The target is Cas2, an archaeal CRISPR-associated endoribonuclease. The site is a largely hydrophobic face of its β-sheet, together with the sheet's exposed edge and the neighboring helices and loops.

Target sequence: MFTLVIYDISDDRIRKRISDICKRFGLNRIQKSAFLGNITSSRRKELVRKLKRNLRGEGNIQVFVICKPGFSMREIIGEVEVFEDEDTIVI

The starting design, an 89-residue minibinder: GISEEALEEFEEALELFLDELIEEFAEEIEEGDDEEDNYYVIEYQIFSSKGGVSTVTGKEVEFNVKDDESVRRAAAEAMRSIREALRSQ

Co-folded model of the target and the binder:
Amino acid sequence: MFTLVIYDISDDRIRKRISDICKRFGLNRIQKSAFLGNITSSRRKELVRKLKRNLRGEGNIQVFVICKPGFSMREIIGEVEVFEDEDTIVI
Amino acid sequence: GISEEALEEFEEALELFLDELIEEFAEEIEEGDDEEDNYYVIEYQIFSSKGGVSTVTGKEVEFNVKDDESVRRAAAEAMRSIREALRSQ
Repeated sequence: MFTLVIYDISDDRIRKRISDICKRFGLNRIQKSAFLGNITSSRRKELVRKLKRNLRGEGNIQVFVICKPGFSMREIIGEVEVFEDEDTIVI
Repeated sequence: GISEEALEEFEEALELFLDELIEEFAEEIEEGDDEEDNYYVIEYQIFSSKGGVSTVTGKEVEFNVKDDESVRRAAAEAMRSIREALRSQ
């Protein structure tokens, strides 16, 4: 599956950490803040989890995937992990 | 809150992604003749963190790999949705 990761991260240390994660998962840099590669679904899920865990401070990461209908990031999208209020337990 | 430089990098990266997509599926067309195997999905997630608040937004857009216009339309819709999400930050 083709996976594209694009990010906009202000902190140099966090930005380097994100780029290093992308490289370690076998993606190739195609732009200053963009990585592209063909990786398995299980590696992609682990990649997304690591990126999410390591995005601290201000920034965003976009992950694009090409797949068959019904094979999706549903496990990630369908989770109740809403980080609008990181410091507060959901009422 | 997104810079013009980040938007330009995003657009260039997406264009390269589309080019890889078209090349890859041209090869698959030669292998497969099953019409139902021509339908694919672009799925994307945006993870944002600002001021200690993190959000996740997800969407999917379907396309037919044998229909170049549907491929470009799906990518354009994804690009527009991402720009909207980034500008609302």

The binder lays its first helix across target Leu4, Ile6, Leu36, Phe64 and Ile66, and pairs its first strand with the target's edge from Gly59 to Cys67. All structures and binding effects described here are computed, not measured. Each mutant is built from the best design so far, the baseline, and compared with it.

## Glu20 to Ile

Changing binder Glu20 to Ile leaves predicted binding about the same. Both side chains reach from the first helix to target Leu36, so the hydrophobic one repeats an existing contact. The baseline stays.

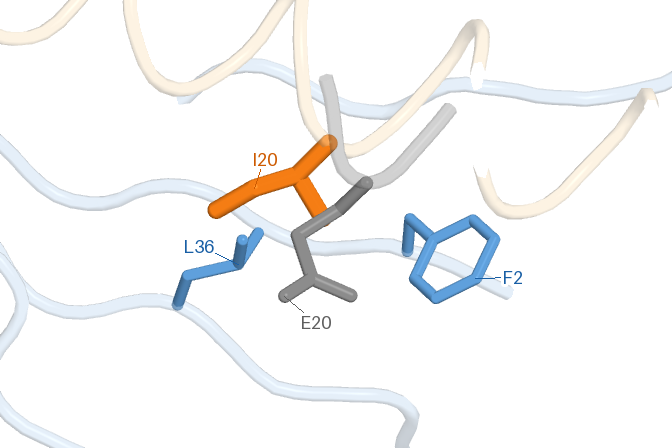
Glu20 to Ile, with the old side chain gray, the new one orange, and target Phe2 and Leu36 blue. The close-ups each come from a single predicted structure, whose polar contacts are dashed; only those that persist from model to model count as bonds in the text.

## Glu9 to Tyr, Ala13 to Tyr

The pair Glu9 to Tyr and Ala13 to Tyr is computed to be unfavorable. In the baseline, binder Glu9 touches target Lys32 and hydrogen-bonds to the Ser33 backbone, while binder Ala13 sits against target Ile6. The mutant cannot be placed reliably; its rings may be too bulky to fit under the helix.

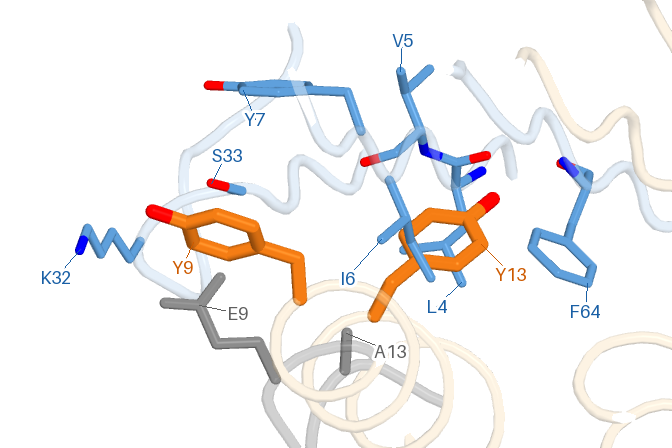
Glu9 to Tyr and Ala13 to Tyr, overlaid on the baseline pose near target Ile6, Lys32 and Ser33.

## Asp37 to Trp

Predicted binding is weaker with Asp37 changed to Trp. This binder loop residue meets target Lys68 through a salt bridge and a backbone hydrogen bond. Losing the negative charge may be the cost, though the mutant's binding geometry is uncertain.

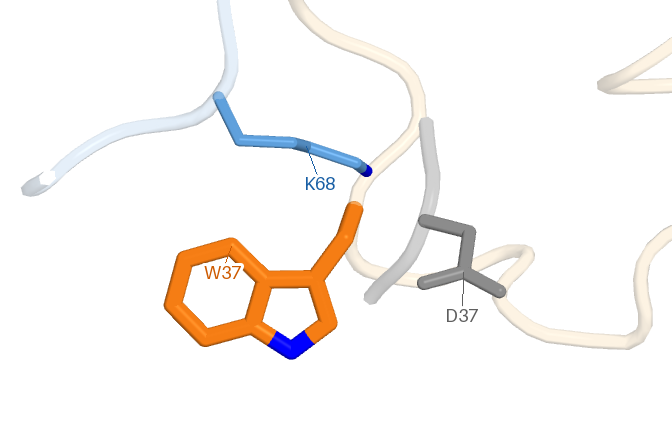
Asp37 to Trp, overlaid on the baseline pose beside target Lys68.

## Glu20 to Ile, Ser49 to Arg

Combining Glu20 to Ile with Ser49 to Arg is favored by the calculation, and both enter the baseline. At the end of the binder's first strand, Arg49 keeps serine's contact with target Leu55 and its backbone pairing with Gly59. It also lies along target Arg56 and Gly57, hydrogen-bonding to Thr88 and to the backbone of Arg56 in place of Gly57. Binder Ile20 only grazes the target and makes no difference alone, so arginine's reach probably supplies the gain.

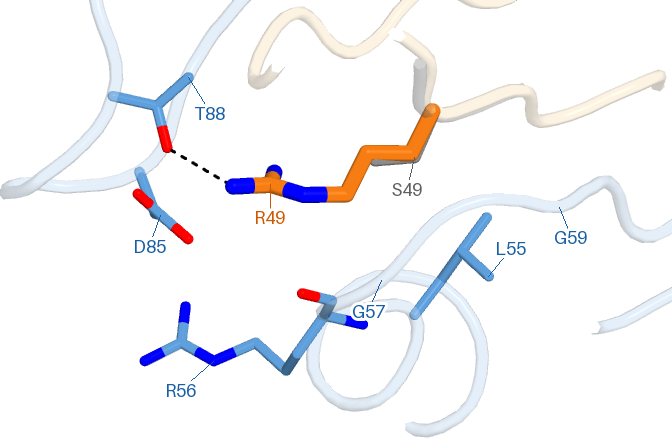
Ser49 to Arg, with target Leu55, Arg56, Gly57, Gly59 and Thr88.

## Ser54 to Ala

Ser54 to Ala is predicted to destabilize the complex severely. In the binder's second strand, Ser54 pairs backbone to backbone with target Phe83. Alanine could make that bond too, so the contacts do not explain why this mutant finds no dependable placement.

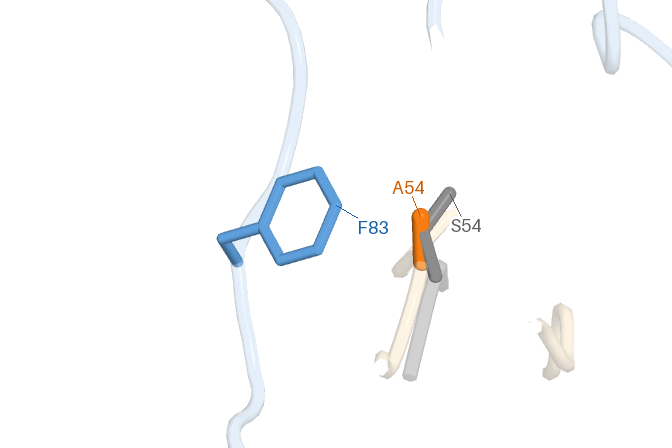
Ser54 to Ala, overlaid on the baseline pose beside target Phe83.

## Ala6 to Asn, Asp37 to Glu

Together, Ala6 to Asn and Asp37 to Glu are predicted to be tolerated, without benefit. Binder Asn6 adds a hydrogen bond to target Asp8, and binder Glu37 retains both the negative charge and the backbone bond to target Lys68. Binder Arg49 loses its hydrogen bond to target Arg56, perhaps offsetting the addition. Neither change is kept.

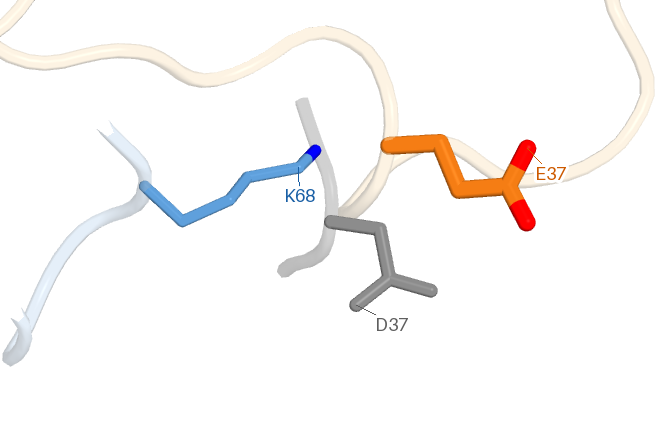
Asp37 to Glu, with target Lys68.

## Phe47 to Met

Phe47 to Met is computed to be highly favorable and joins the baseline. From the binder's first strand, both side chains nestle between target Val48 and Lys52 on a helix and Ile61 on the sheet. Methionine keeps the backbone pairing with Ile61 but gives up contact with target Val63. The gain plausibly comes from fit, with a flexible chain settling into this groove more easily than a rigid ring.

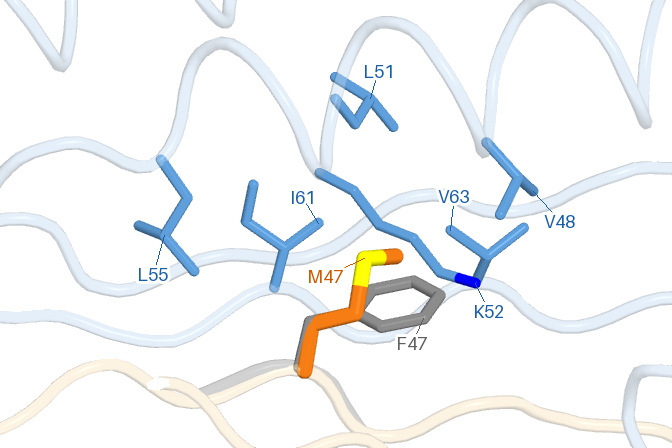
Phe47 to Met, among target Val48, Lys52, Ile61 and Val63.

## Val41 to Tyr

The calculation strongly disfavors Val41 to Tyr. This first-strand residue still pairs with target Cys67 and touches Pro69, and now reaches Met73 too. However, backbone hydrogen bonds disappear between binder Asp37 and target Lys68, and between binder Gly58 and target Gly78. Accommodating the ring may push other parts of the interface apart.

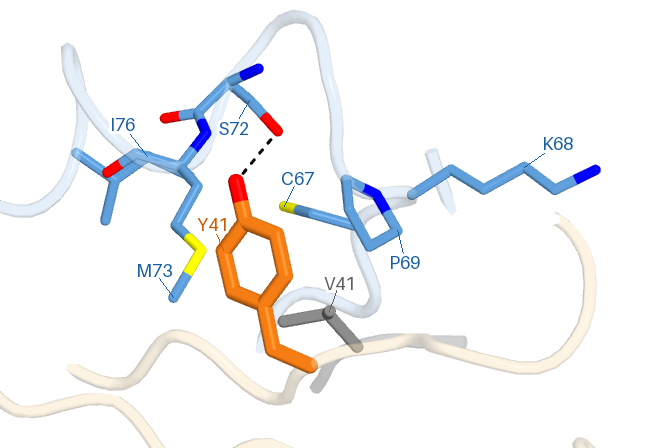
Val41 to Tyr, with target Cys67, Lys68, Pro69 and Met73.

## Gln45 to Ile, Met47 to Gly

With Gln45 to Ile and Met47 to Gly, predicted binding is much weaker. The original binder residues pair with target Val63 and Ile61, respectively, and the mutant has no clear docking position. Glycine would empty methionine's groove and loosen the strand, but isoleucine may share the blame.

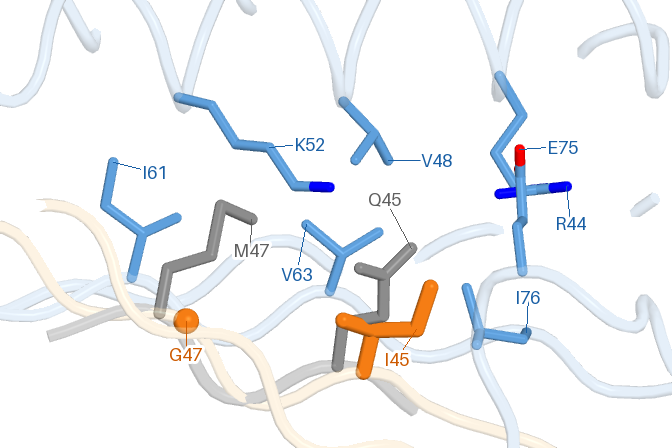
Gln45 to Ile and Met47 to Gly, overlaid on the baseline pose near target Val48, Lys52, Ile61 and Val63.

## Ala6 to Ser, Leu86 to Val

Making Ala6 to Ser alongside Leu86 to Val is predicted to be damaging. Binder Ser6 trades packing against target Asp8 for a hydrogen bond, while Val86, in the binder's second helix, still touches target Asn60. The contacts offer no clear cause, though both new residues are poorer helix formers than those they replace.

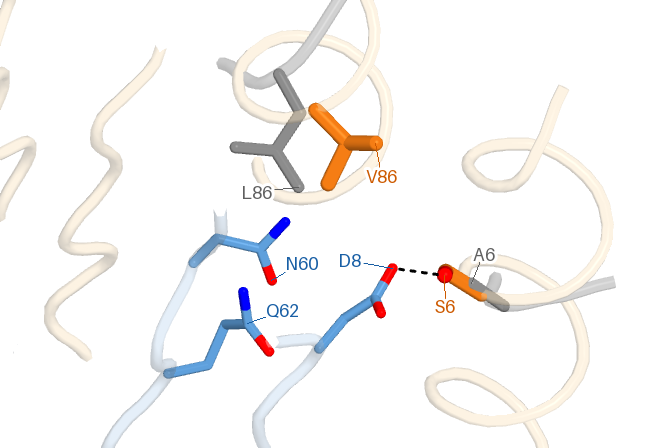
Ala6 to Ser and Leu86 to Val, with target Asp8, Asn60 and Gln62.

## Phe17 to Met

Phe17 to Met is predicted to stabilize the complex and is carried forward. From the first helix, methionine covers target Phe2, Leu4, Leu36 and Ile66 as the ring does, although the Phe64 contact drops out in this model. Binder Ala13 now meets target Leu4, and binder Ile20 meets target Phe2, suggesting that the slimmer side chain lets the helix settle against the sheet.

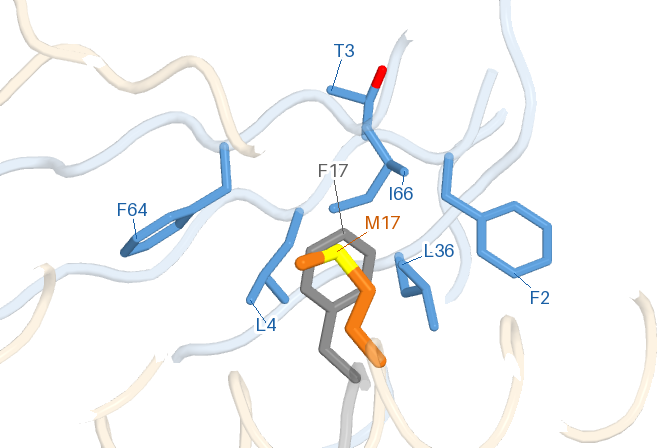
Phe17 to Met, among target Phe2, Leu4, Leu36, Phe64 and Ile66.

## Tyr44 to Ile, Ile82 to Phe

The mutant carrying Tyr44 to Ile and Ile82 to Phe is computed to be very unfavorable. Both original binder residues press against target Phe64, with Ile82 also touching target Gln62. No convincing arrangement emerges afterward. Shrinking one and enlarging the other may spoil their shared packing, but their effects cannot be separated.

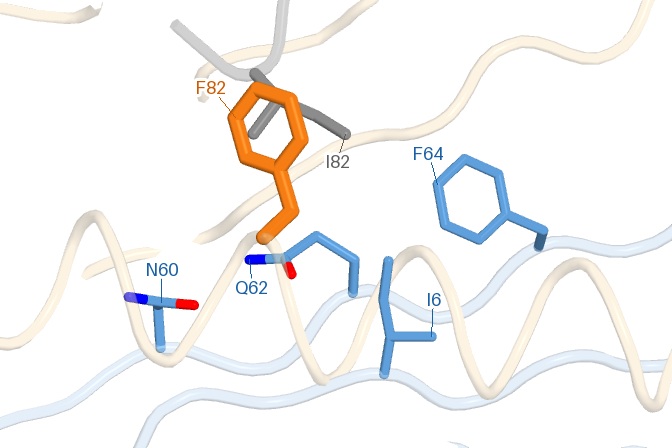
Ile82 to Phe, overlaid on the baseline pose near target Ile6, Asn60, Gln62 and Phe64.

## Leu21 to Ala, Glu43 to Gln

Leu21 to Ala plus Glu43 to Gln is heavily disfavored by the calculation. Binder Leu21 covers target Phe2 and Ile66, while binder Glu43 pairs with target Val65 and touches Met73. The mutant's placement is unresolved. Alanine would likely leave a hydrophobic gap, though the lost charge at position 43 could also matter.

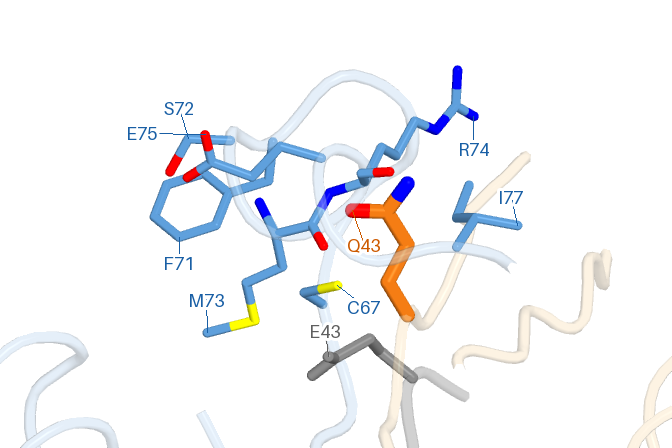
Glu43 to Gln, overlaid on the baseline pose near target Ser72, Met73 and Arg74.

## Leu21 to Phe, Gly51 to Asn

Predicted binding is stronger with Leu21 to Phe and Gly51 to Asn, and this mutant becomes the baseline. Binder Phe21 offers a broader surface to the same target residues, Phe2 and Ile66. In a binder loop, Asn51 only brushes target Glu58, losing glycine's backbone hydrogen bond to it. Aromatic packing is a plausible explanation, but neither change is tested alone.

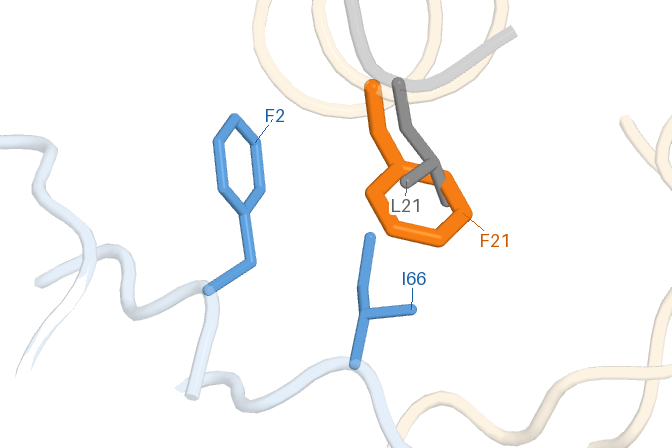
Leu21 to Phe, with target Phe2 and Ile66.

## Gln45 to Glu, Glu62 to Met

Gln45 to Glu with Glu62 to Met is computed to be neutral. Binder Glu45 keeps its pairing with target Val63 and adds a salt bridge to Lys52, while binder Met62 firms up a glancing contact with target Pro69. The cost of stripping water from the charges may cancel the benefit. The baseline is unchanged.

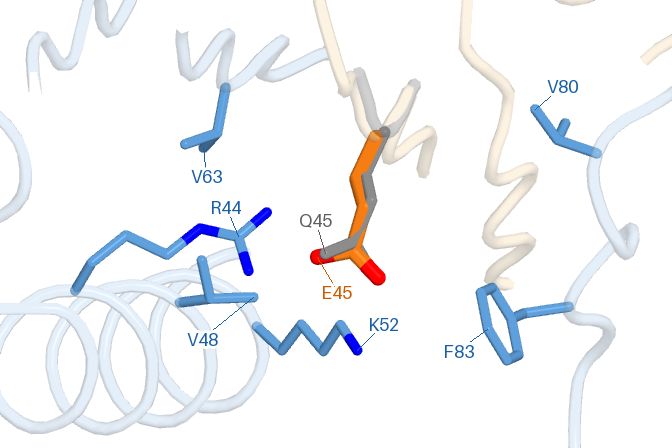
Gln45 to Glu, with target Arg44, Val48, Lys52 and Val63.

## Glu60 to Asn

The calculation is indifferent to Glu60 to Asn, which is not kept. This position on the binder's second strand swaps a faint contact with target Ser72 for an equally faint one with Ile77, so little seems to depend on it.

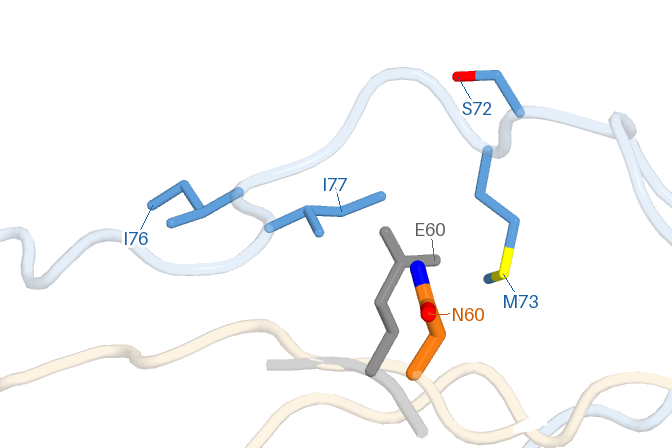
Glu60 to Asn, with target Ser72, Met73, Ile76 and Ile77.

## Glu24 to Gln

Glu24 to Gln is predicted to be tolerated but no better, so the baseline stands. Either side chain merely skims target Phe2 from the first helix, and the charge appears unimportant at this fringe of the interface.

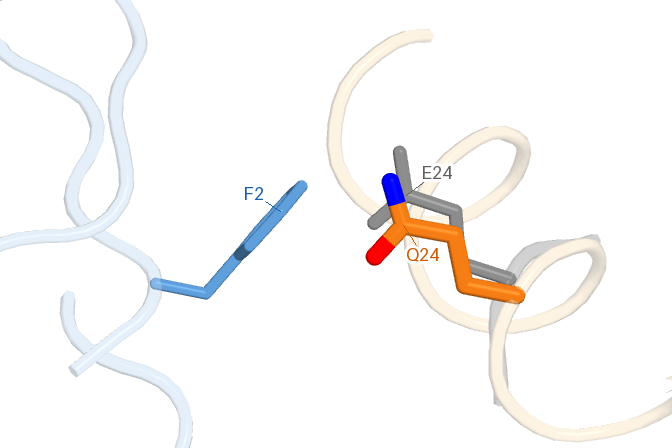
Glu24 to Gln, beside target Phe2.

## Met47 to Val, Gly58 to Leu

Pairing Met47 to Val with Gly58 to Leu is predicted to be highly damaging. Binder Gly58, in the second strand, has no consistent target contact, whereas Met47 occupies the groove lined by target Val48, Lys52 and Ile61. Valine may be too short for that groove, or leucine may crowd the interface; the modelled complex is too uncertain to say.

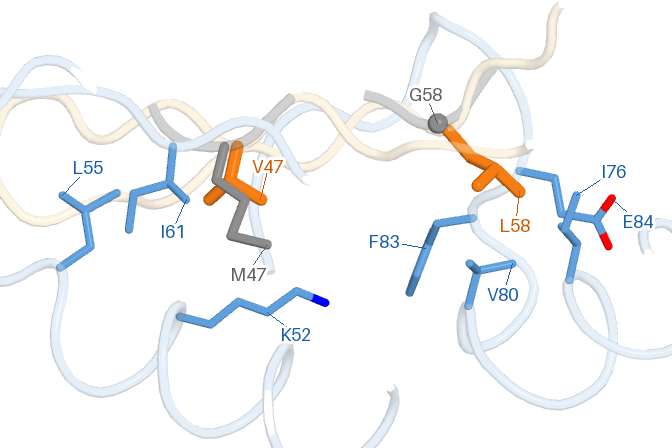
Met47 to Val and Gly58 to Leu, overlaid on the baseline pose near target Lys52, Ile61, Ile76 and Val80.

## Gln45 to Glu, Gly58 to Val

Predicted binding holds steady with Gln45 to Glu and Gly58 to Val, and neither is adopted. Binder Glu45 again forms a salt bridge with target Lys52, and binder Val58 gains contact with target Ile76. Position 58 evidently has room for a modest side chain, but added contacts need not improve a design.

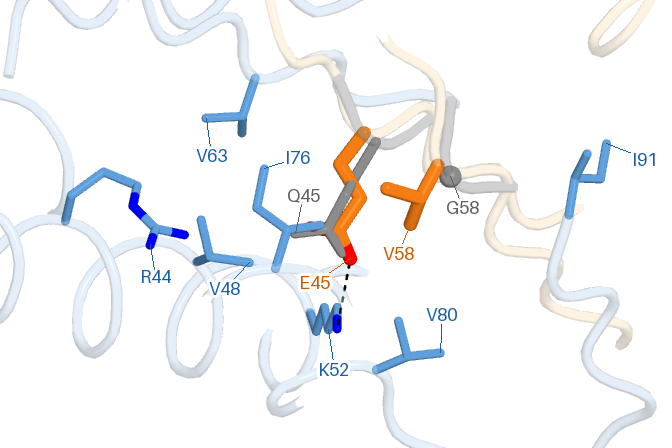
Gln45 to Glu and Gly58 to Val, with target Lys52, Val63 and Ile76.

## The resulting design

The best design overall carries Phe17 to Met, Glu20 to Ile, Leu21 to Phe, Phe47 to Met, Ser49 to Arg and Gly51 to Asn. Its predicted binding is much stronger than the starting design's, and its interface is modelled with confidence.

Final sequence: GISEEALEEFEEALELMLDIFIEEFAEEIEEGDDEEDNYYVIEYQIMSRKNGVSTVTGKEVEFNVKDDESVRRAAAEAMRSIREALRSQ

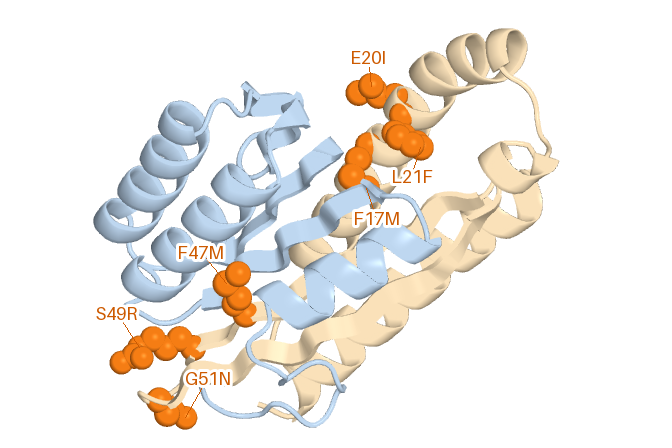
The final complex, with the target pale blue, the binder pale orange, and side chains that differ from the start as orange spheres.

## What Cas2 wants from a binder

The predictions favor a binder that extends the target's sheet, with the backbones of positions 41, 43, 45, 47 and 49 pairing along its edge. On this strand they favor a long, flexible hydrophobic residue at 47, methionine, for the groove by target Val48, Lys52 and Ile61. They also favor a far-reaching arginine at 49 and a compact valine at 41.

Across the sheet's face, the calculations favor well-fitted hydrophobic cover. Binder Met17 and Phe21 lie over the patch around target Phe2, Leu4 and Ile66, and binder Phe10 covers target Ile6. Binder Leu14, Tyr44 and Ile82 surround target Phe64.

The predictions argue against bulky rings at binder positions 37 and 41, or at 9 and 13 together, and against alanine at 54. Short side chains at 21 or 47 and reshuffled bulk at 44 and 82 also look risky, though that evidence comes from paired changes. Extra polar bonds to target Asp8 or Lys52 bring no computed gain in the combinations tried, so the predicted priorities are intact strand pairing and hydrophobic side chains that fit.